# Designing a minibinder for a Euzebya septum formation-related protein

The target is a septum formation-related domain-containing protein from Euzebya, or possibly one domain of it. Its site combines polar and charged residues on helices, a short strand, and a loop bearing proline, phenylalanine and acidic side chains.

Target sequence: MVIAAFLVLAAFGSACSQNALEFTIGECVNLPDGTQISDYETVDCGEAHDAEVYALPQHPDGAEAAFPGQSVLEEFADERCKQDFEAYVGIEYNQSTIYSTALTPSQESWDGAEDREIVCLLVGEPLEDSSGFAQLTGSKEGSGE

Starting minibinder, 84 residues: MKEEKKEIEEEIEILSELIKELKKMEKEDQKDSKSAREIFSYISPKGNGEIRQILEEAIDLYSSIKSIIIALILLKKALEEELN

The predicted pose of the binder on its target:
Amino acid sequence: MVIAAFLVLAAFGSACSQNALEFTIGECVNLPDGTQISDYETVDCGEAHDAEVYALPQHPDGAEAAFPGQSVLEEFADERCKQDFEAYVGIEYNQSTIYSTALTPSQESWDGAEDREIVCLLVGEPLEDSSGFAQLTGSKEGSGE
Amino acid sequence: MKEEKKEIEEEIEILSELIKELKKMEKEDQKDSKSAREIFSYISPKGNGEIRQILEEAIDLYSSIKSIIIALILLKKALEEELN
């Protein structure tokens, strides 16, 4: 169970690992329940959607830097996505009803594709049964929600 | 193998209670992540060493209760996948 301690804080990589896909700020997406983020679907933000892309910060390490570890990337992502949240949504993260999660590079994409991109996602409130998050409707850019 | 599944089920149950209480705290006063430590001691007074260690690591990584809630939900989902 020691392994679980590291995997838990990293938000098990198969659920939130970034692939070499190209996201666009303002894009609304449905995320599949499977293990493949590459199966995401872009949808009209006026339709119900699982997430909205709001920032694409880059980790500062250069192309030849070793993979810093999942926990390091998740800490970086948490801080940067919270910093970028207010500029996009119009209210400070801890005052918002909207939640934020991130996709971070895997070791494979870091090493093989020189992936340094963090994908900051708006998601809805946690469901009552903790099975996931409520869908969003409408872009949350400038919403102050 | 039977004992491993029983441990996972217990962990899921503790996580469910922890998430529920953290959501209440977040809605009431939106305090920092260190408050989660107090809630865990209340929910699991005998302590679950693995869940306590996981929570302490989350407190060190994340400054917001909202971020901790997300991390715990994702862990719970992963543990549920291990069961079935």
């Amino acid at each position: 169970m020691v392994i679980a301690a590291f995997l838990v804080l990293a938000a098990f990589g198969s659920a939130c690992s970034q692939n070499a896909l190209e996201f666009t700020i303002g894009e609304c997406v449905n995320l599949p329940d499977g293990t493949q983020i590459s199966d995401y679907e872009t949808v009209d933000c006026g339709e119900a959607h699982d997430a909205e892309v709001y920032a694409l910060p880059q980790h500062p390490d250069g192309a030849e830097a070793a993979f810093p570890g999942q926990s390091v990337l998740e800490e970086f992502a948490d801080e940067r996505c919270k910093q970028d949240f207010e500029a996009y949504v119009g209210i400070e993260y801890n005052q918002s009803t909207i939640y934020s999660t991130a996709l971070t590079p895997s070791q494979e994409s870091w090493d093989g594709a020189e992936d340094r991109e963090i994908v900051c996602l708006l998601v809805g409130e946690p469901l009552e049964d903790s099975s996931g998050f409520a869908q969003l409707t409408g872009s949350k850019e400038g919403s102050g929600e | 193998m039977k004992e491993e599944k029983k441990e996972i089920e217990e962990e899921i149950e503790i996580l469910s209670e922890l998430i529920k209480e953290l959501k209440k705290m977040e809605k009431e006063d939106q305090k920092d992540s260190k408050s989660a430590r107090e809630i865990f001691s209340y929910i699991s007074p005998k302590g679950n060493g693995e869940i306590r260690q996981i929570l302490e690591e989350a407190i060190d990584l994340y400054s917001s209760i909202k971020s901790i809630i997300i991390a715990l939900i994702l862990l719970k989902k992963a543990l549920e996948e291990e069961l079935n």

Every structure and outcome here comes from a model's prediction rather than an experiment.

The binder's second helix makes most of the initial contacts. Its Lys66 hydrogen-bonds to the backbone of target Tyr93, Ser96 and Ile98, Ser67 bonds to target Asp78, Ile70 covers the strand, and Ile73 meets the loop. Each variant is built on the best design so far, called the template.

## 1. K23E and S63F

Variant K23E/S63F is predicted to behave as a weaker binder than the starting design. In the first helix, Glu23 still touches target Pro126 but loses lysine's hydrogen bond to the backbone of target Leu127. In the second, Phe63 cannot reproduce serine's bond to target Lys82. Either loss could contribute, and the starting design remains the template.

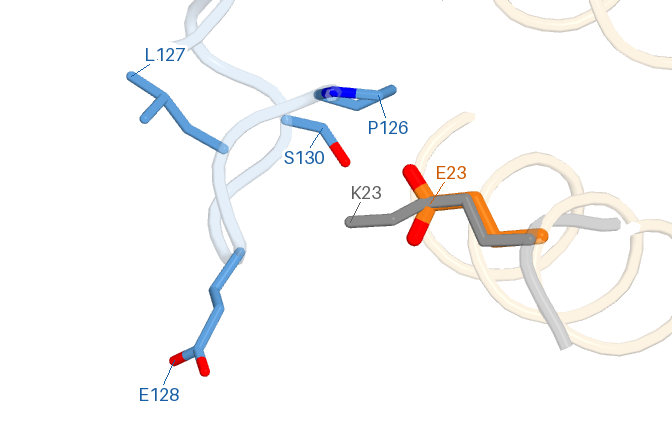
K23E is shown near target Pro126, Leu127 and Glu128, with the old side chain gray, the new one orange and target residues blue. In every panel, a dashed line is a polar contact in that particular model; some don't hold up in repeat predictions, and the text doesn't count them.

## 2. E57R, K66N and I73P

With E57R, K66N and I73P in the second helix, predicted binding falls sharply. The variant cannot be placed reliably on the target, so explanations are tentative. Asparagine is probably too short to reach the backbone groups that Lys66 binds, and proline tends to disrupt a helix. The original Glu57 only grazes the target. All three substitutions are dropped.

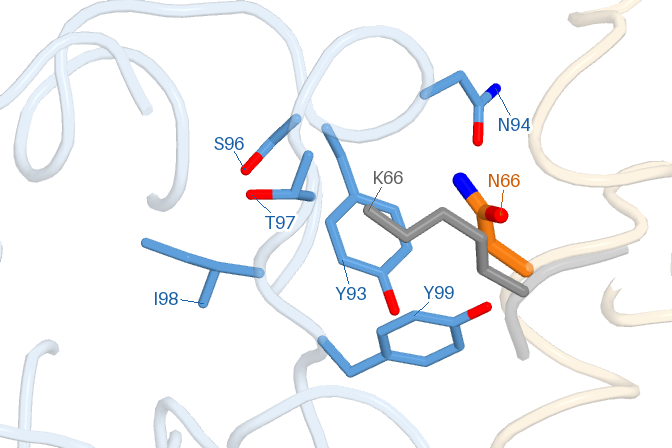
K66N is laid onto the earlier design's pose beside target Tyr93, Ser96, Ile98 and Tyr99.

## 3. K27N, L61P, A71L and I73W

The binder is altered by K27N, L61P, A71L and I73W. Its modelled grip stays about as it was. In a shifted pose, Trp73 keeps isoleucine's loop contacts and adds a hydrogen bond to the backbone of target Leu127, while Leu71 reaches target Leu7. However, Asn27 loses the salt bridge to target Glu125, and Pro61 leaves target Ser71 and Glu75. Gains and losses may cancel. The template is unchanged.

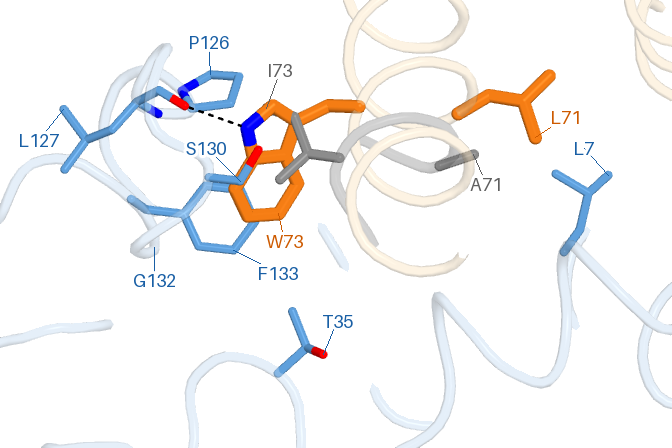
I73W and A71L are shown with target Leu7, Pro126, Leu127 and Phe133.

## 4. E57I, A58I, L74V and K76R

Given E57I, A58I, L74V and K76R, the binder is expected to bind worse. The first three new side chains find no lasting partner. Arg76 bonds to target Ser130 and the backbone of target Glu128, whereas lysine uses the backbone of target Asp129. The pose shifts, costing binder Ile19 and Lys23 their packing against the loop, which the new polar contacts may not repay. The template stays.

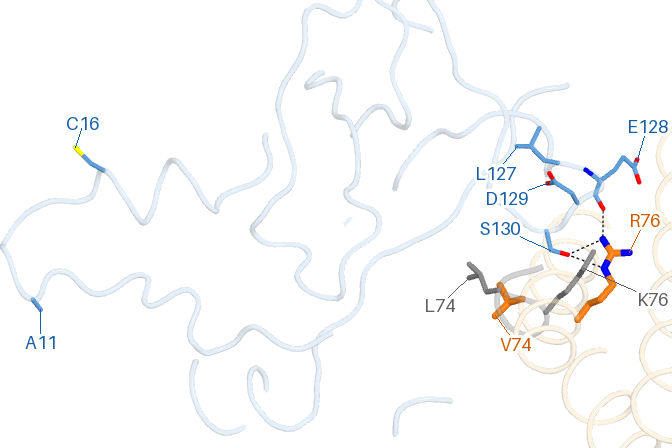
K76R and L74V are shown with target Ala11, Glu128, Asp129 and Ser130.

## 5. Q30L and I73P

Variant Q30L/I73P behaves in the model as a severely compromised binder and is discarded. No dependable arrangement of the complex emerges. Binder Gln30 has no regular contact to lose, whereas Ile73 rests against target Pro126, Ser130 and Phe133. Proline, which cannot donate a helical backbone hydrogen bond, is the likelier cause, especially as variant 2 shares it.

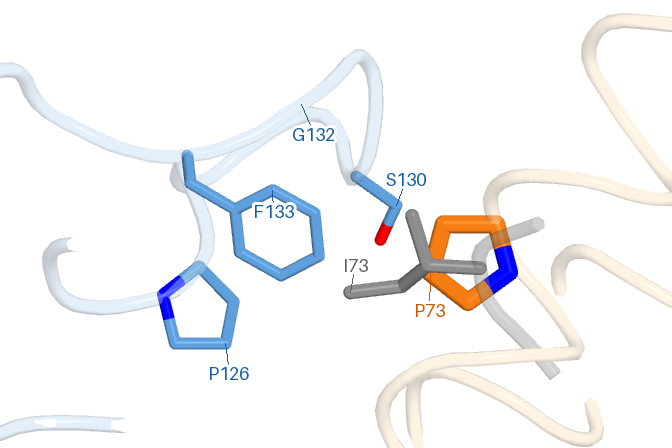
I73P is laid onto the earlier design's pose near target Pro126, Ser130, Gly132 and Phe133.

## 6. G49P, I54E and I70V

With G49P, I54E and I70V in place, computed binding rises. Val70, smaller but still branched and nonpolar, keeps isoleucine's contacts with target Tyr99, Ser100, Thr101 and Phe133. Pro49 stays off the interface, and Glu54 gives up a contact with target Ala5. New hydrogen bonds join binder Glu26 to target Tyr99, binder Tyr62 to target Glu74, and the backbone of binder Ser63 to target Asp78. Better seating is plausible, though no single substitution can be credited. This variant becomes the template.

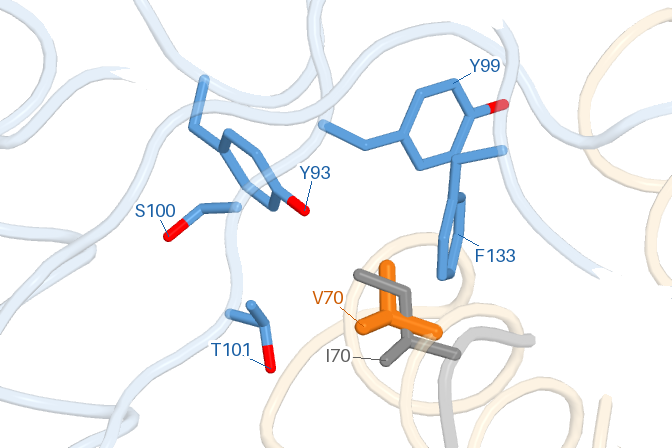
I70V is shown against target Tyr99, Ser100, Thr101 and Phe133.

## 7. E13A, S16D and I59K

The binder receives E13A, S16D and I59K. Its predicted hold is essentially unchanged. Positions 13 and 59 make no persistent contact before or after, and Asp16 loses only serine's light touch on target Ser130. These positions seem peripheral in this pose. Variant 6 remains the template.

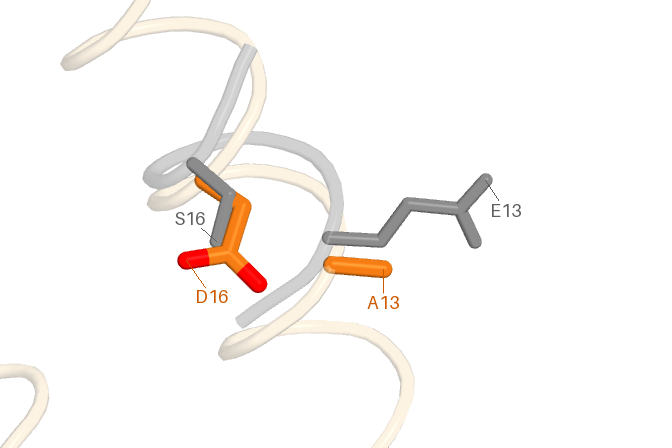
S16D and E13A are shown with the old binder laid onto the new pose and no target residue near enough to draw.

## 8. K23R, L61F, S63K and K66L

If the binder is given K23R, L61F, S63K and K66L, it is predicted to bind far worse. It adopts a different pose, in which Arg23 forms a salt bridge with target Glu128 and Phe61 retains little of leucine's packing. Lys63 loses serine's bonds to target Asp78 and Lys82. Leu66 finds nonpolar partners but cannot supply lysine's hydrogen bonds to the target backbone. Together with variant 2, this suggests an anchoring role for Lys66. Nothing is carried forward.

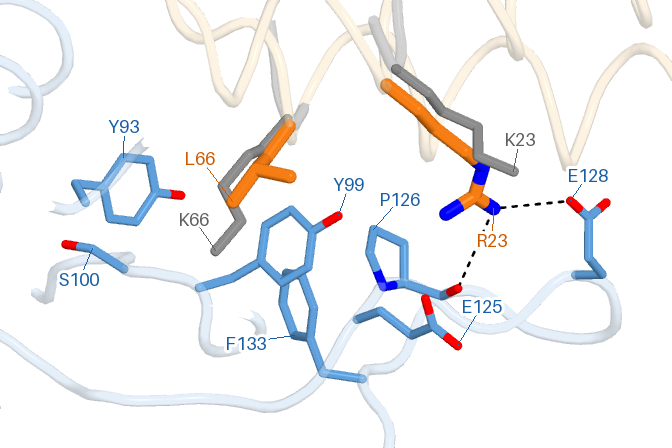
K66L and K23R are shown near target Tyr99, Pro126, Glu128 and Phe133, with the old binder laid onto the new pose.

## 9. F40L and K77M

Variant F40L/K77M is predicted to behave as an improved binder. Near the end of the second helix, Lys77 only brushes target Asp33 and Ser131, whereas Met77 settles against that serine as the pose shifts. A flexible, uncharged side chain may suit this edge of the loop. Position 40 has no stable contact in either form but could act through the binder's fold. Both substitutions enter the template.

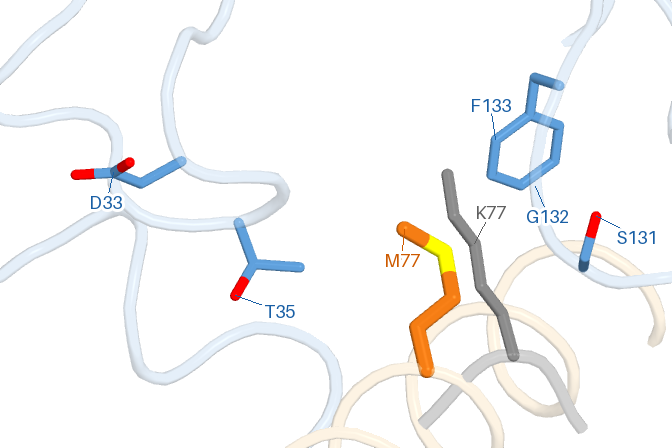
K77M is shown near target Asp33, Ser131, Gly132 and Phe133.

## 10. D32N and S33I

With D32N and S33I in the first helix, modelled binding falls. Neither position engages the target before or after. Nearby Lys31 loses its contact with target Asn94, and Leu61 parts from target Glu74. The effect may be indirect, and the contacts do not establish its cause. Variant 9 remains the template.

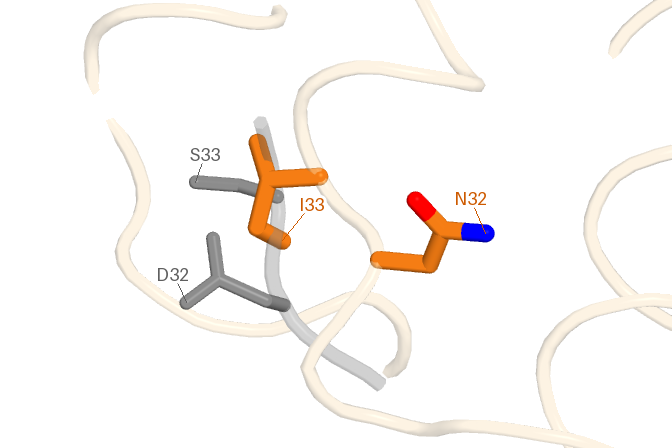
D32N and S33I are shown with the old binder laid onto the new pose and no target residue within drawing range.

## 11. I59K, Y62L and S63I

The second helix is altered by I59K, Y62L and S63I. The binder's predicted grip loosens greatly. Tyr62 lies against target Asp78, but in the shifted pose Leu62 has no regular partner. Ile63 only skims that aspartate, and Lys59 stays unengaged. Losing tyrosine's broad ring is a possible cause, though it is not isolated here. The template is retained.

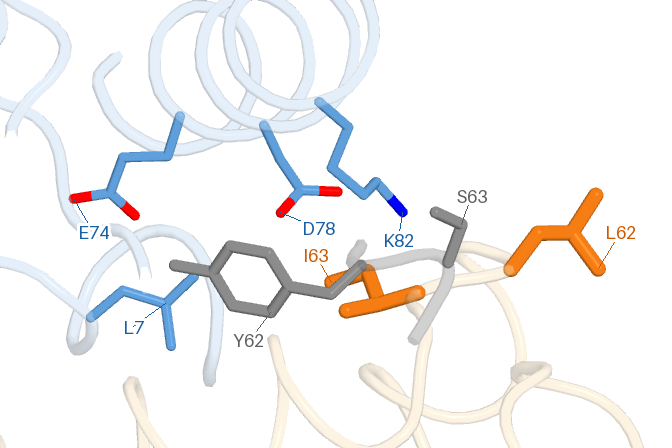
S63I and Y62L are shown near target Glu74, Asp78 and Lys82.

## 12. S63I and I73V

Given S63I and I73V, the binder is expected to bind less well. Ile63 loses serine's marginal contacts with target Asp78 and Lys82, while the smaller Val73 still reaches target Pro126, Gly132 and Phe133. Binder Leu61 also separates from target Glu74 and Glu75, so the cost may lie in that region. Neither substitution is kept.

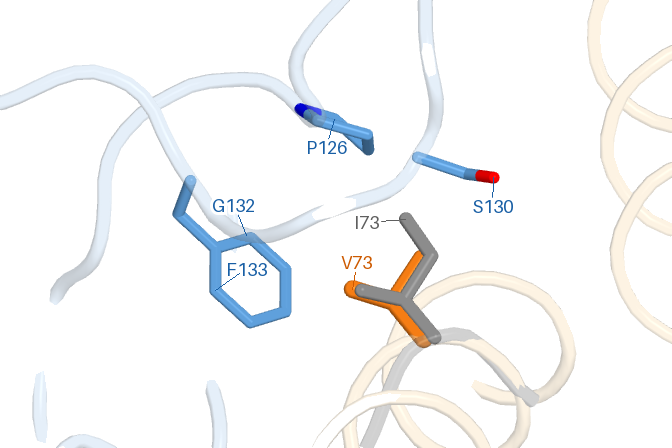
I73V is shown against target Pro126, Ser130, Gly132 and Phe133.

## 13. K23F, S63I and S67D

Variant K23F/S63I/S67D behaves as a poorer binder in the prediction. Phe23 replaces lysine's faint contacts with packing against target Tyr99, Glu125 and Pro126, but Ile63 finds no partner. Where Ser67 hydrogen-bonds to target Asp78, Asp67 brings negative charges together. That repulsion may outweigh its new salt bridge to target Lys82. The template stands.

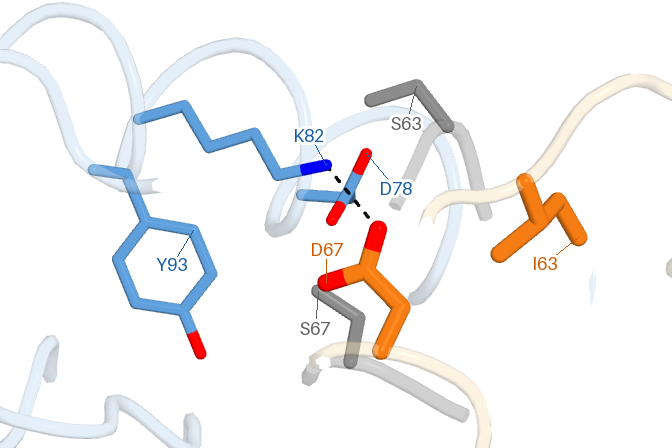
S67D and S63I are shown with target Asp78, Lys82 and Tyr93.

## 14. E4M and I59K

With E4M and I59K in place, computed binding declines. Neither position, one in each helix, holds a target contact before or after, and binder Leu61 loses touch with target Glu74. The contacts explain little, particularly since I59K also appears in the neutral variant 7. Both substitutions are dropped.

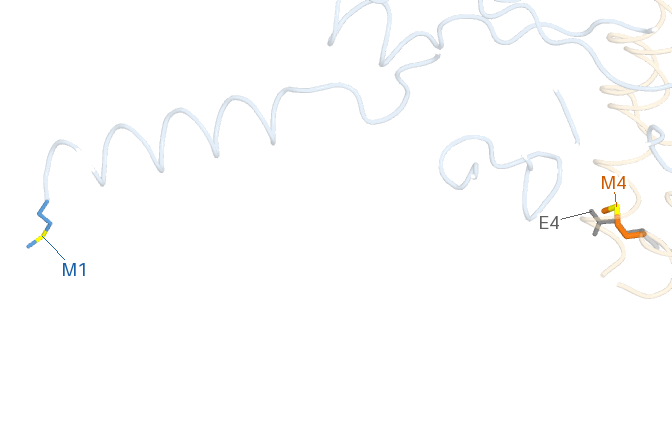
E4M is shown with target Met1.

## 15. P45A and S67D

The binder takes on P45A and S67D. Its modelled hold weakens. Position 45, in the connecting loop, stays clear of the interface. Asp67 pairs with target Lys82 and bonds to target Tyr93, yet again sits close to target Asp78. The repetition supports charge repulsion as an explanation, although removing the loop proline could also matter. Variant 9 is still the template.

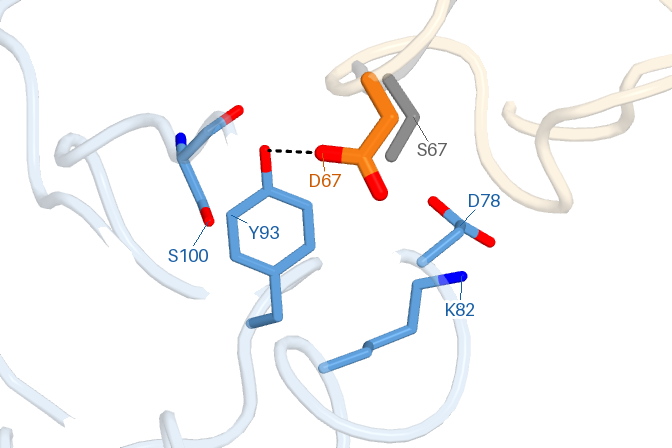
S67D is shown among target Asp78, Lys82, Tyr93 and Ser100.

## 16. K23F, D29T, S35T and S63I

If the binder is given K23F, D29T, S35T and S63I, it is predicted to bind better. The pose shifts, and glancing contacts give way to packing: Phe23 against target Pro126 and Glu128, and Ile63 against target Tyr93 and Asn94. Neither threonine engages the target. Elsewhere, binder Arg37 gains a salt bridge to target Glu92, and Ile59 reaches target Asn94.

Ile63 also occurs in variants 11 to 13, and Phe23 in variant 13, so their value appears to depend on context. Here isoleucine finds an aromatic surface suited to its nonpolar side chain. All four substitutions pass into the template.

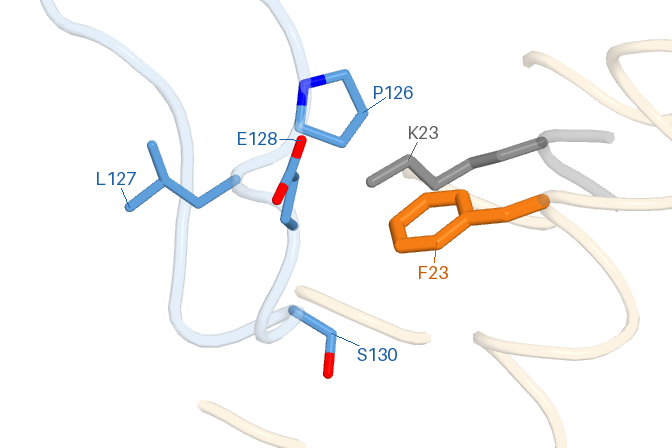
K23F is shown beside target Pro126, Leu127, Glu128 and Ser130.

## 17. I43V, R52Q, I63V and L74V

Variant I43V/R52Q/I63V/L74V is modelled as roughly equivalent to the template. Positions 43 and 52 remain off the interface. Val63 keeps target Asn94 but trades target Tyr93 for Lys82, and Val74 keeps target Phe133 while losing Thr101. Binder Lys66 also loses its bond to the backbone of target Ile98. The remaining contacts apparently suffice, but variant 16 stays as the template.

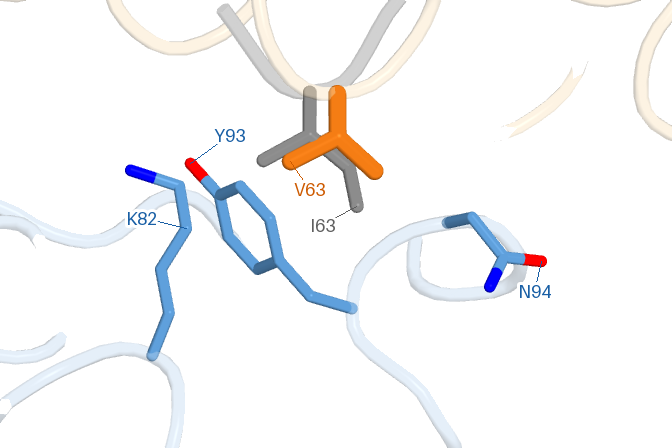
I63V is shown with target Lys82, Tyr93 and Asn94.

## 18. K2E and I73V

With K2E and I73V in place, predicted binding stays about level. Position 2, at the binder's amino terminus, has no target partner. Val73 loses isoleucine's contact with target Pro126 but retains target Ser130, Gly132 and Phe133, which seems enough in this setting. The template does not change.

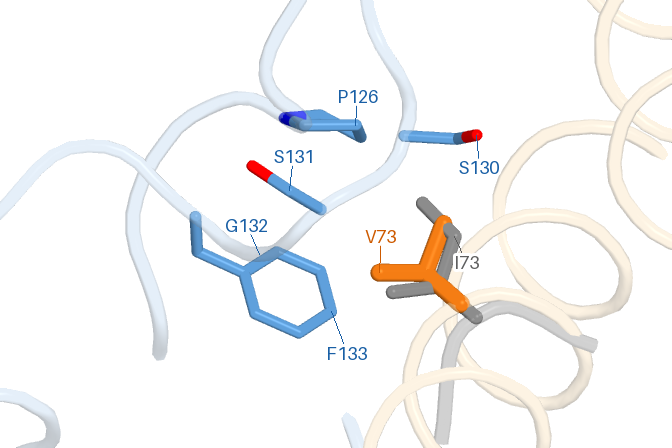
I73V is shown near target Pro126, Ser130, Gly132 and Phe133.

## 19. S16D, Y62L and I73V

The binder is altered by S16D, Y62L and I73V. Its computed grip becomes much looser. Leu62 loses tyrosine's contact with target Asn94, Val73 holds only target Gly132 and Phe133, and Asp16 grazes target Asp129 and Ser130. As the pose shifts, binder Glu26 releases target Tyr99. Because S16D and I73V each appear in a neutral variant, suspicion falls on Y62L, as in variant 11, though a combined effect is possible. The variant is set aside.

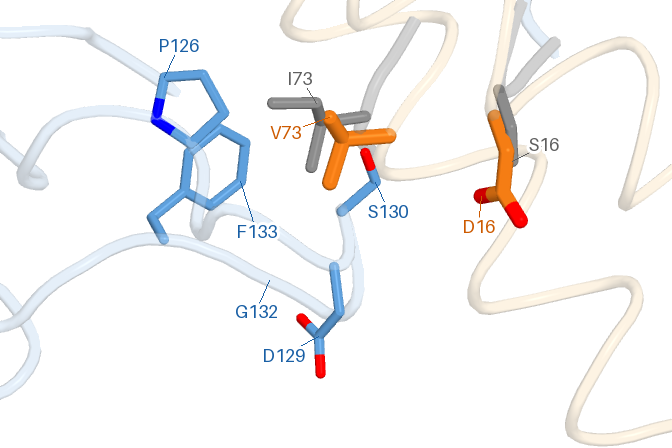
I73V and S16D are shown near target Asp129, Ser130, Gly132 and Phe133, with the old binder laid onto the new pose.

## What the target wants from a binder

The best design overall is variant 16, predicted to bind far better than the start, with a confidently modelled interface. It carries K23F, D29T, S35T, F40L, G49P, I54E, S63I, I70V and K77M.

Final sequence: MKEEKKEIEEEIEILSELIKELFKMEKETQKDSKTAREILSYISPKGNPEIRQELEEAIDLYISIKSIIVALILLKMALEEELN

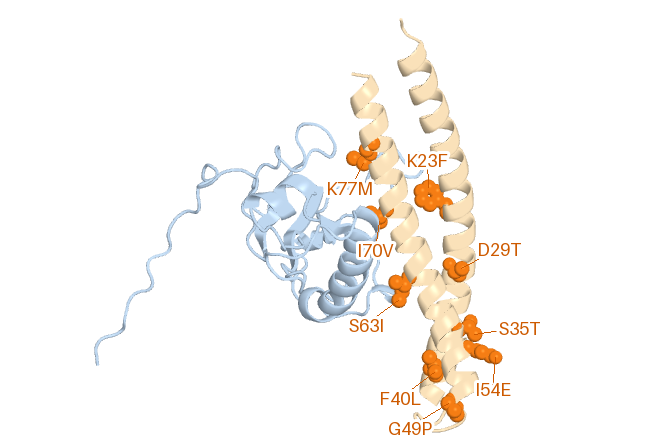
The final complex is shown with the target pale blue, the binder pale orange and side chains that differ from the start as orange spheres.

Because the substitutions come in groups, preferences at single positions are inferences. The predictions favor a second helix with Lys66 reaching the backbone of target Tyr93, Ser96 and Ile98, and a small, neutral Ser67 bonding to target Asp78 and Lys82. Beside them, they favor aromatic Tyr62 and, in the final pose, a branched nonpolar residue at 63 against target Asn94.

Further along, the favored surface is nonpolar, with Val70, Ile73, Leu74 and Met77 gathered around target Phe133, while Lys76 hydrogen-bonds to the loop. The first helix adds Phe23 against target Pro126, Glu26 bonded to target Tyr99, and Arg37 paired with target Glu92.

Some change in size is tolerated at binder positions 63, 73 and 74, depending on the accompanying substitutions. The predictions argue against proline at 73, aspartate at 67, leucine in place of Tyr62, and shorter, uncharged replacements for Lys66.